The target was a ribosomal protein eL8/eL30/eS12/Gadd45 domain-containing protein from a Thermotogota bacterium.

Target sequence: MKMCGKTERFLGLLGLAKRAGKVVWGKDRLKKAIRSRRLRLLLLSSDIGETVERDLIYKAGRRKIYCVRLCGVTKEDLGQALGSPGGISAVGITDRKLAEKIMNVLPRGDEIGA

Starting nanobody, numbered sequentially along the chain: QVKLEESGGGSVQAGGSLRLSCAASGHDNILAEIGWFRQVPGKEREGVARIITGSDNTWYADSVRDRFTISQDNAKNTVYLQMNSLKLEDTAIYYCTLSYGYYGRGSEDGYVWGQGTQVTVSS

Folding the sequences together gives this model.
Amino acid sequence: MKMCGKTERFLGLLGLAKRAGKVVWGKDRLKKAIRSRRLRLLLLSSDIGETVERDLIYKAGRRKIYCVRLCGVTKEDLGQALGSPGGISAVGITDRKLAEKIMNVLPRGDEIGA
Amino acid sequence: QVKLEESGGGSVQAGGSLRLSCAASGHDNILAEIGWFRQVPGKEREGVARIITGSDNTWYADSVRDRFTISQDNAKNTVYLQMNSLKLEDTAIYYCTLSYGYYGRGSEDGYVWGQGTQVTVSS
């Protein structure tokens, strides 16, 4: 069993955010959203590739966008939640209130504090 | 760019209380990981308490749990550490820090560090 579990509440909120038009994914769309500072939160799948991860963390950090690598939530899980059968390695949240709600239900390890 | 303005330190007798403040400027996204590390000269730094601003997520070191409370005032971009029931071993330099999540601690952007605030607890 993995140290972190998936949470249906998180995936449900992500689906709600998508239906509200507050989610961005896709390489070019994410990069544009980061540059324009439209993102409030950047979420990375637990199985994101190292090169893509480093690039996104660097870009987000330069724009002071909070970035989280999800624990136990794969590309497949994100794709299913967002209706994208090809899988999704990274998702941006553009709405402040939704980003805050997501952070309160995130499936996380012991990252904070150490 | 991001600057941390710290205040609230000082001297107090054991059993007393102090409140530290950390105001962030140059930071316009509400989500950040803000908190304190402390260091006794000659010893390793240790984490004290942290909060993800804009959320309810907090963390406390075991040594301060139930005595210290971290809180936020997002309108002022300020985080507070209420330190109650202070003990001699709480004497240290307290550093406010800020990061933007997952790899902030080990990435090029790392932690932003305040100048440090002395807290001295006497018997």

Every structure and every change in binding here came from prediction, not measurement.

As a result of the first mutation, L31F, predicted affinity held about steady. In the binder's CDR1 loop, Leu31 had rested against the target's Leu41, Tyr66 and Met103. The larger phenylalanine also reached Ala99 and Glu100, but binder Asn57 lost its hydrogen bond to the Met103 backbone. Gain and loss may have cancelled, and the starting design remained the current lead.

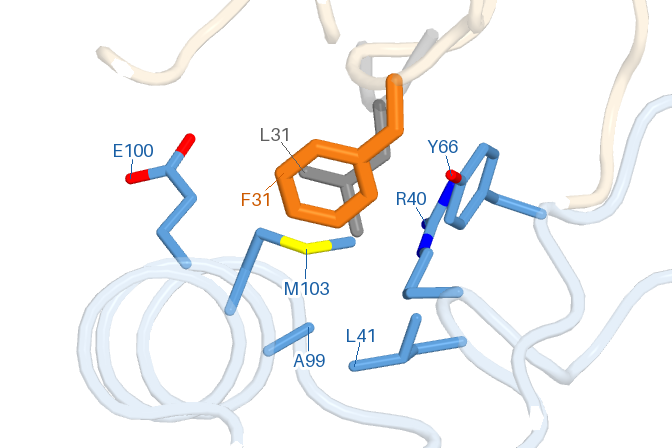
L31F, with the old side chain in gray, the new one in orange, and target residues including Leu41, Tyr66 and Met103 in blue. Here and below, any dashes link polar atoms that lie close in one sampled model; the description keeps to bonds found in a majority of the models.

With G101M in CDR3, binding was likely to be comparable. The glycine had only grazed target Tyr66 and Cys67, while methionine reached target Ile57. That hydrophobic contact was perhaps offset by binder Trp59 parting from target Gly113, and the mutation was not kept.

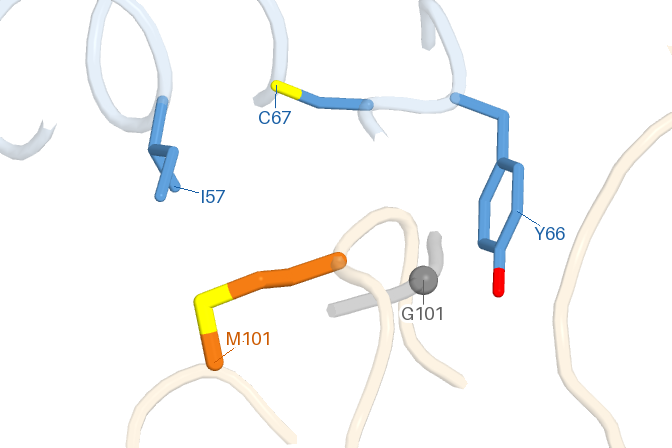
G101M beside target Ile57, Tyr66 and Cys67.

Grafting G54I, S99A and Y100R onto the current lead greatly loosened its predicted grip. Binder Gly54 and Ser99 had made only glancing contacts, but Tyr100 had leaned on target Lys64 and shared a backbone hydrogen bond with Cys67. An arginine beside that lysine could be repelled, though the variant could not be placed reliably and no single mutation could be blamed. All three were dropped.

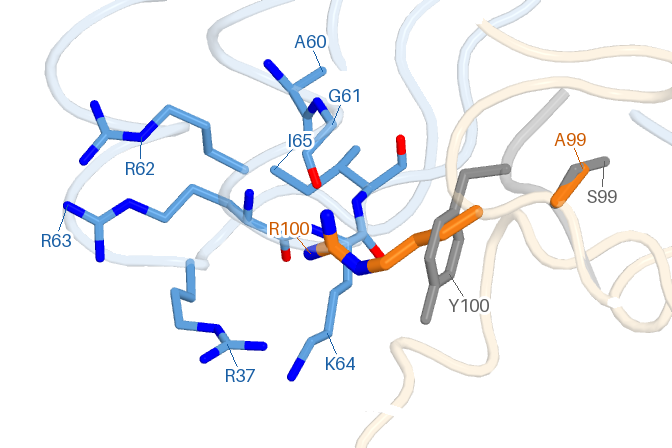
Y100R and S99A laid onto the earlier pose, near target Arg63, Lys64 and Ile65.

If S99Y were made, binding would probably be compromised. This CDR3 serine had just brushed target Tyr66, and a bulky ring may not have fitted in its place. With no dependable model of the complex, that remained a guess. Serine stayed.

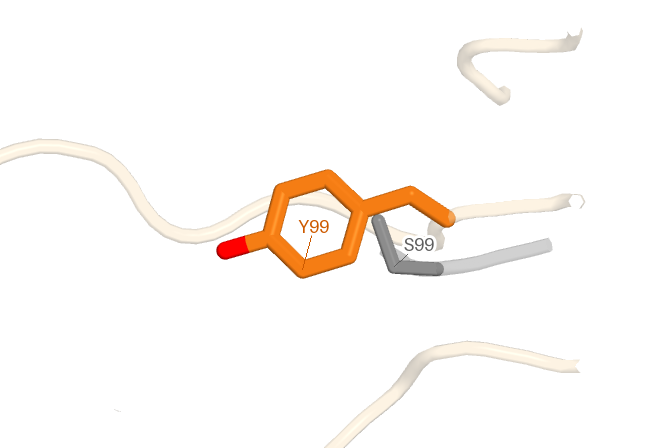
S99Y, with no target residue close enough to be drawn.

Together, S55Q, Y100V and D109G were expected to lower affinity sharply. Binder Ser55 had touched target Met103, Tyr100 had engaged target Lys64 and Cys67, and Asp109 had no lasting partner. Losing the tyrosine was again a plausible cause, but the mutations were not separated and the binding arrangement was uncertain. None was carried forward.

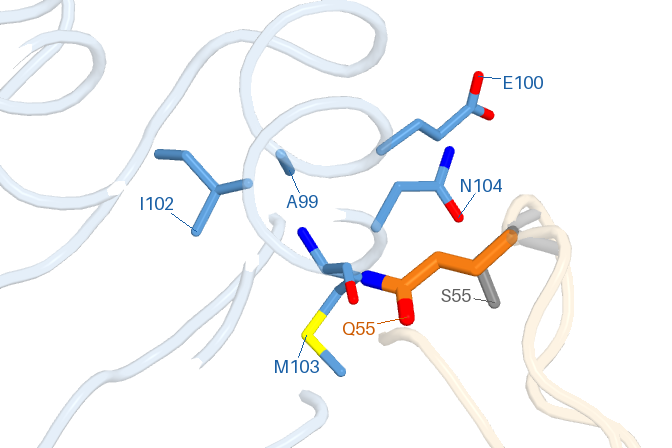
S55Q laid onto the earlier pose, near target Glu100, Met103 and Asn104.

As a result of D28T, L31D and S55A, predicted affinity fell steeply. Binder Asp28 had made no consistent contact, whereas Leu31 and Ser55 had both met target Met103. Putting a charged aspartate into the leucine's largely hydrophobic site would probably be costly, although this trial neither isolated that mutation nor gave a trustworthy pose. The starting design still led.

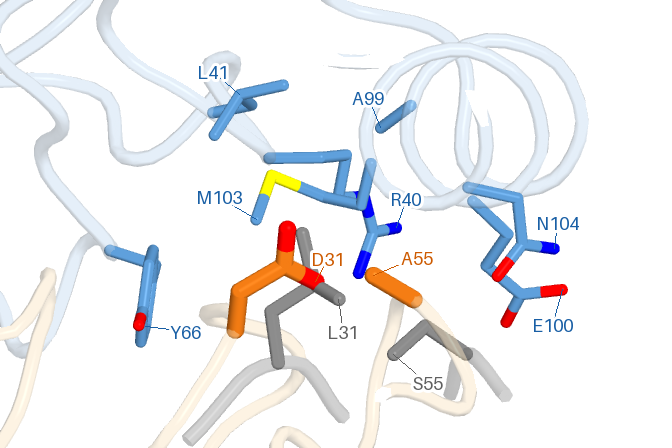
L31D and S55A laid onto the earlier pose, with target Leu41, Tyr66 and Met103.

With I30E in CDR1, binding was likely to be better. Ile30 had lain against target Arg96, yet the glutamate found no steady partner. Binder Asn29 also lost a hydrogen bond to the target's Lys64 backbone, and Leu31 lost touch with target Met103. The contacts did not explain the gain, though a negative charge may suit a surface rich in arginine and lysine. This variant became the current lead.

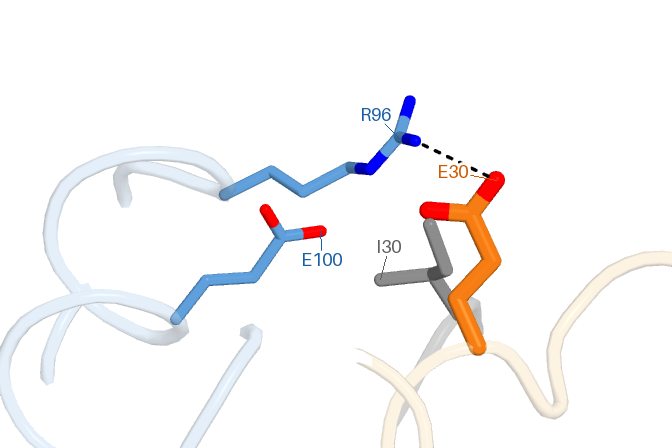
I30E near target Arg96 and Glu100.

Adding L31F, S55T and R105G to the current lead improved its modelled grip. Where Leu31 had touched target Leu41 and Tyr66, Phe31 spread across Arg40, Tyr66, Ala99, Glu100 and Met103. Binder Thr55 kept the serine's contact with Met103, and position 105 had no stable contact before or after. Elsewhere, binder Arg50 and Asn57 gained hydrogen bonds to target Asp110 and Asn104, respectively, and binder Tyr102 met target Gly113.

Broader packing may have helped, as may shedding a positive charge against a basic target. But L31F alone had been neutral in the starting design, so the credit belonged to the set, and all three mutations were kept.

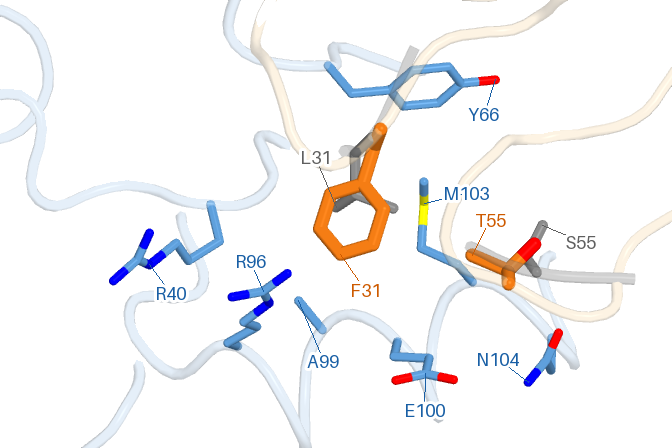
L31F and S55T among target Arg40, Tyr66, Ala99, Glu100 and Met103.

If G110Y were added in CDR3, binding would probably improve. Neither glycine nor tyrosine held a steady contact with the target. Binder Asn29 gained a backbone hydrogen bond to target Arg96, while Tyr102 let go of target Gly113. The benefit may have been indirect, perhaps through loop shape, and the mutation joined the current lead.

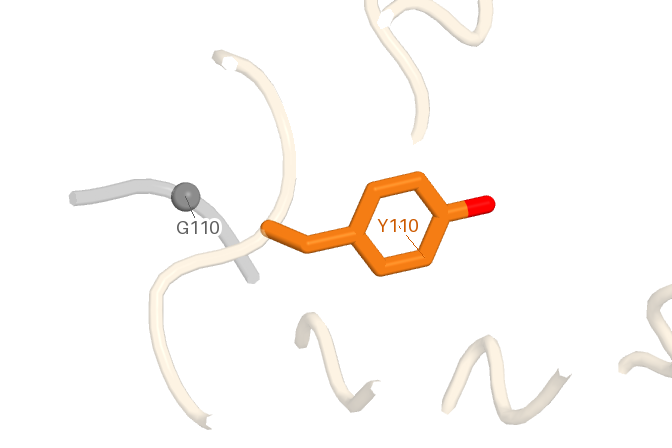
G110Y, with no target residue near enough to show.

Y102N in the binder was expected to leave affinity essentially intact. Asparagine gave up the tyrosine's packing against target Val68 but preserved its contact with Arg108 and its backbone hydrogen bonds to Cys67 and Arg69. Binder Glu30 also gained a salt bridge to target Arg37. Pairing with the target's strand seemed to matter more than the ring did. The current lead kept its tyrosine.

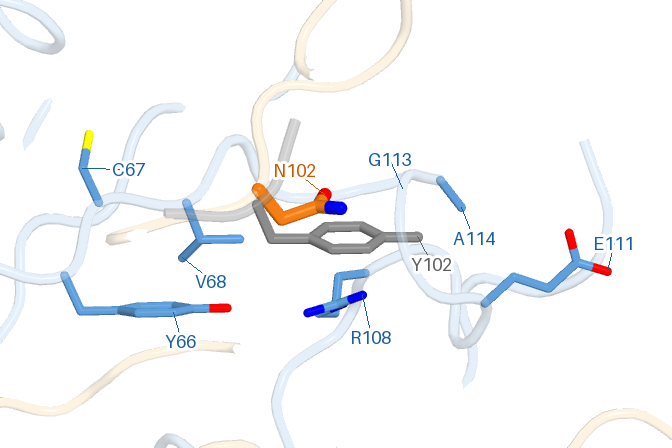
Y102N alongside target Cys67, Val68 and Arg108.

As a result of F31V, computed affinity dropped a long way. The binder's phenylalanine had spanned target Arg40, Tyr66, Arg96, Ala99, Glu100 and Met103, and valine retained only Tyr66. Although hydrophobic, it was apparently too short to bridge from that tyrosine to the neighbouring helix. Phe31 stayed.

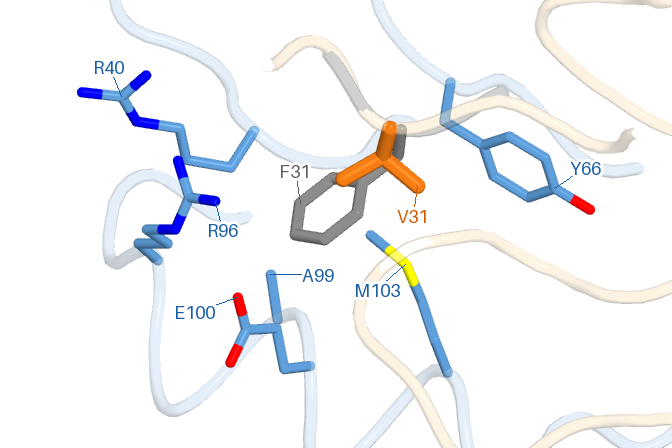
F31V with target Arg40, Tyr66, Arg96 and Met103.

With D56H in CDR2, binding was likely to be far poorer. Asp56 had hydrogen-bonded through its backbone to target Asn104, while histidine only skimmed target Gly113 and Ala114. The binder shifted, and its Asn29 and Phe31 both lost their hold on target Arg96. Since the original bond came from the backbone, aspartate may have served mainly to shape the loop. The mutation was discarded.

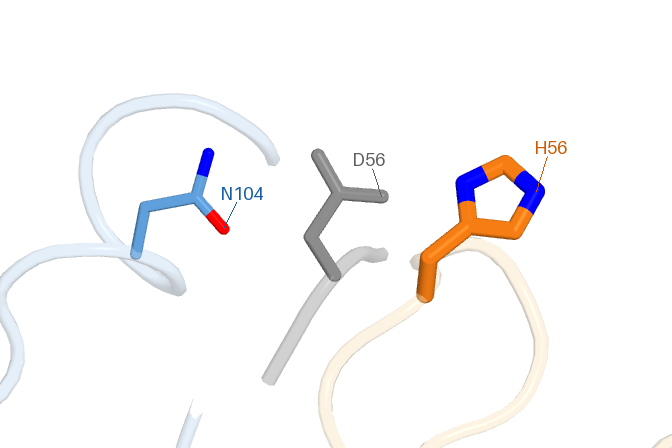
D56H next to target Asn104.

Grafting Y102L onto the current lead loosened its predicted grip. Like asparagine, leucine lost target Val68 while keeping Arg108 and the backbone bond to Cys67. Unlike asparagine, it also lost the backbone bond to Arg69, and a new contact with target Gly113 apparently did not compensate. That pointed again to strand pairing, and Tyr102 was retained.

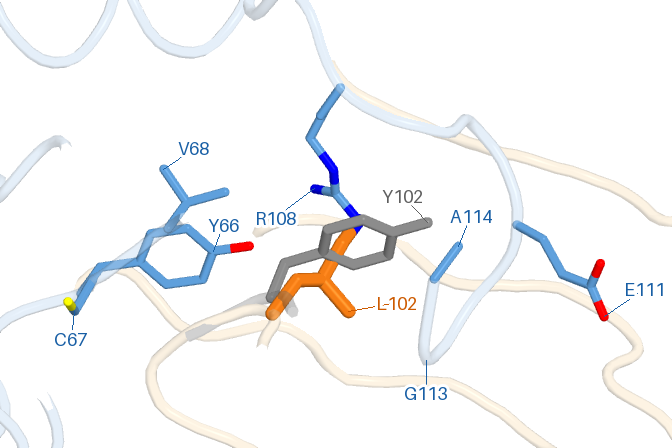
Y102L alongside target Cys67, Val68, Arg108 and Gly113.

If E33F were made in CDR1, binding would probably be severely compromised. Glu33 had formed a hydrogen bond with target Tyr66 and a salt bridge with Arg108. Phenylalanine could supply neither, and settled against target Tyr66 and Ile112 as nearby CDR1 contacts rearranged. Hydrophobic packing seemed a poor substitute for matched polar partners, so the glutamate stayed.

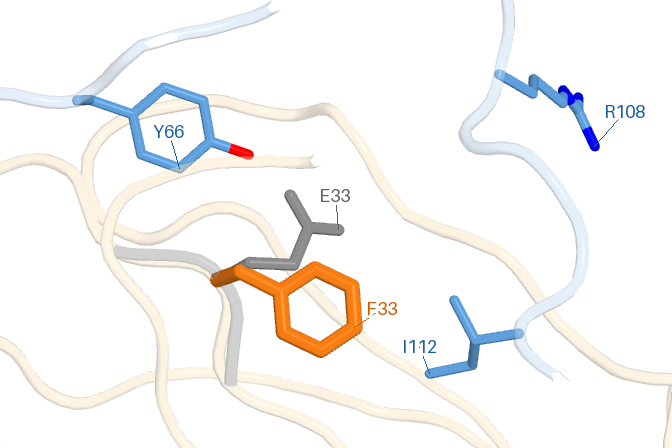
E33F with target Tyr66, Arg108 and Ile112.

Y100E in the binder was expected to lower affinity greatly. The tyrosine's packing against target Lys64 and its backbone bond with Cys67 both vanished, leaving the glutamate faintly touching target Tyr66. Binder Gly26 also lost its bond to Lys64. New salt bridges, from binder Asp28 to target Lys64 and from binder Glu30 to target Arg40 and Arg96, did not rescue the variant. Charge attraction apparently could not replace the close fit, and the current lead stood.

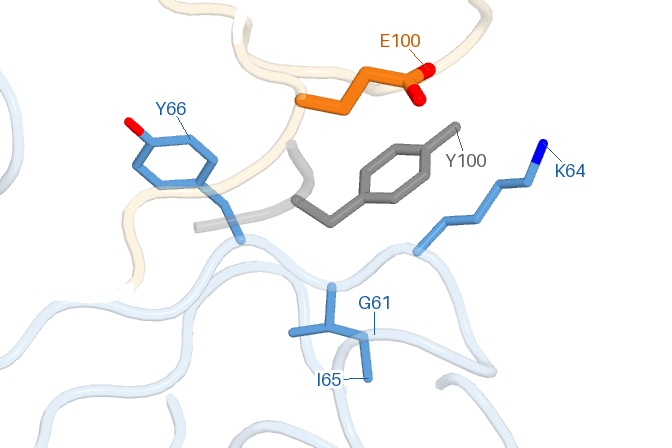
Y100E near target Gly61, Lys64, Ile65 and Tyr66.

As a result of E30I, which restored the starting residue, predicted affinity decreased markedly. Binder Glu30 had by now settled against target Lys64, whereas isoleucine lay against target Arg96 and Glu100. The pose moved, and despite some new contacts, binder Asn29 and Phe31 lost Arg96 and binder Glu33 lost its hydrogen bond to target Tyr66. Glutamate, perhaps by helping to position CDR1 on this basic surface, was favored in both directions of the swap and was kept.

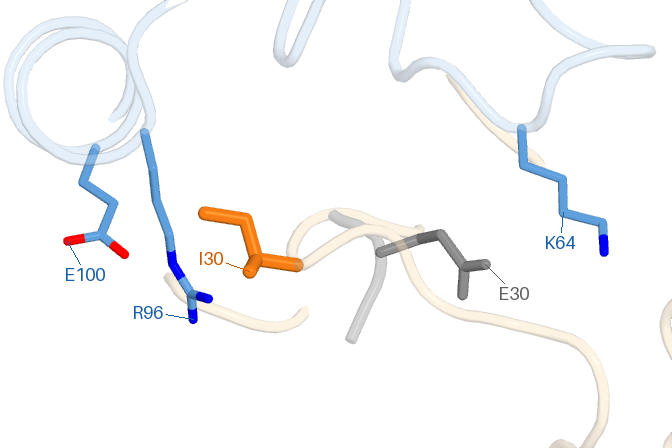
E30I among target Lys64, Arg96 and Glu100.

With T55K in CDR2, binding was likely to be much poorer. Lysine maintained the contact with target Met103 and added a hydrogen bond to Asn104. However, binder Asp56 and Asn57 lost their respective bonds to Asn104 and the Met103 backbone, and binder Ile52 came away from target Tyr66. The long side chain seemed to gain its bond by unseating its neighbours, and it was not adopted.

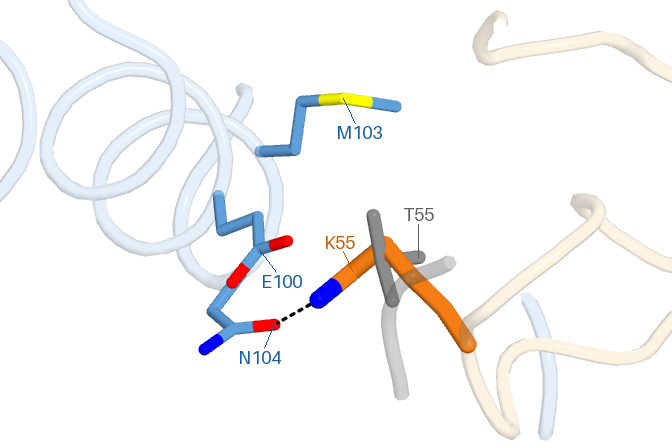
T55K beside target Glu100, Met103 and Asn104.

The best design overall carried I30E, L31F, S55T, R105G and G110Y. It was predicted to bind far better than the starting nanobody, with a confidently modelled interface.

Final sequence: QVKLEESGGGSVQAGGSLRLSCAASGHDNEFAEIGWFRQVPGKEREGVARIITGTDNTWYADSVRDRFTISQDNAKNTVYLQMNSLKLEDTAIYYCTLSYGYYGGGSEDYYVWGQGTQVTVSS

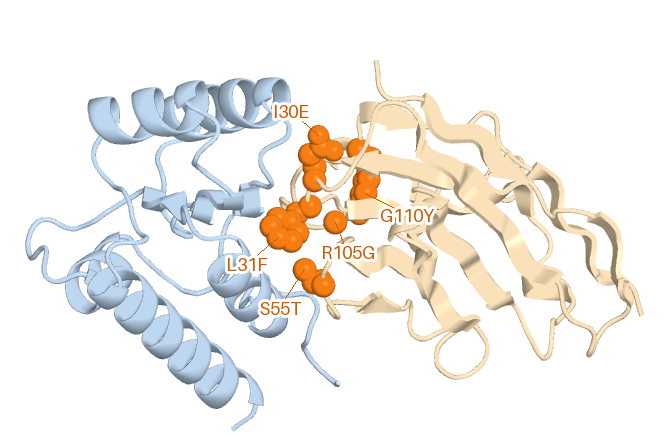
The whole final complex, with the target in pale blue, the binder in pale orange, and side chains that differ from the start as orange spheres.

For this target, the predictions favored a large hydrophobic side chain at binder position 31, reaching from target Tyr66 toward the helix bearing Met103. They preferred glutamate on either side of it: at 30, facing a basic patch, and at 33, pairing with target Tyr66 and Arg108. In CDR2, they favored a compact residue such as threonine at 55 and aspartate at 56, with the loop's hydrogen bonds to target Met103 and Asn104 intact. In CDR3, they favored Tyr100 against target Lys64, and a residue at 102, tyrosine or asparagine, that preserved backbone pairing with target Cys67 and Arg69. Tyrosine at binder position 110 helped without any steady contact.

The changes to avoid were shrinking binder position 31 to valine, swapping Glu30 or Glu33 for a hydrophobic residue, replacing Tyr100, and introducing lysine at 55, histidine at 56, tyrosine at 99 or leucine at 102. In these predictions, a new salt bridge or hydrogen bond seldom paid for disturbing the backbone bonds already in place.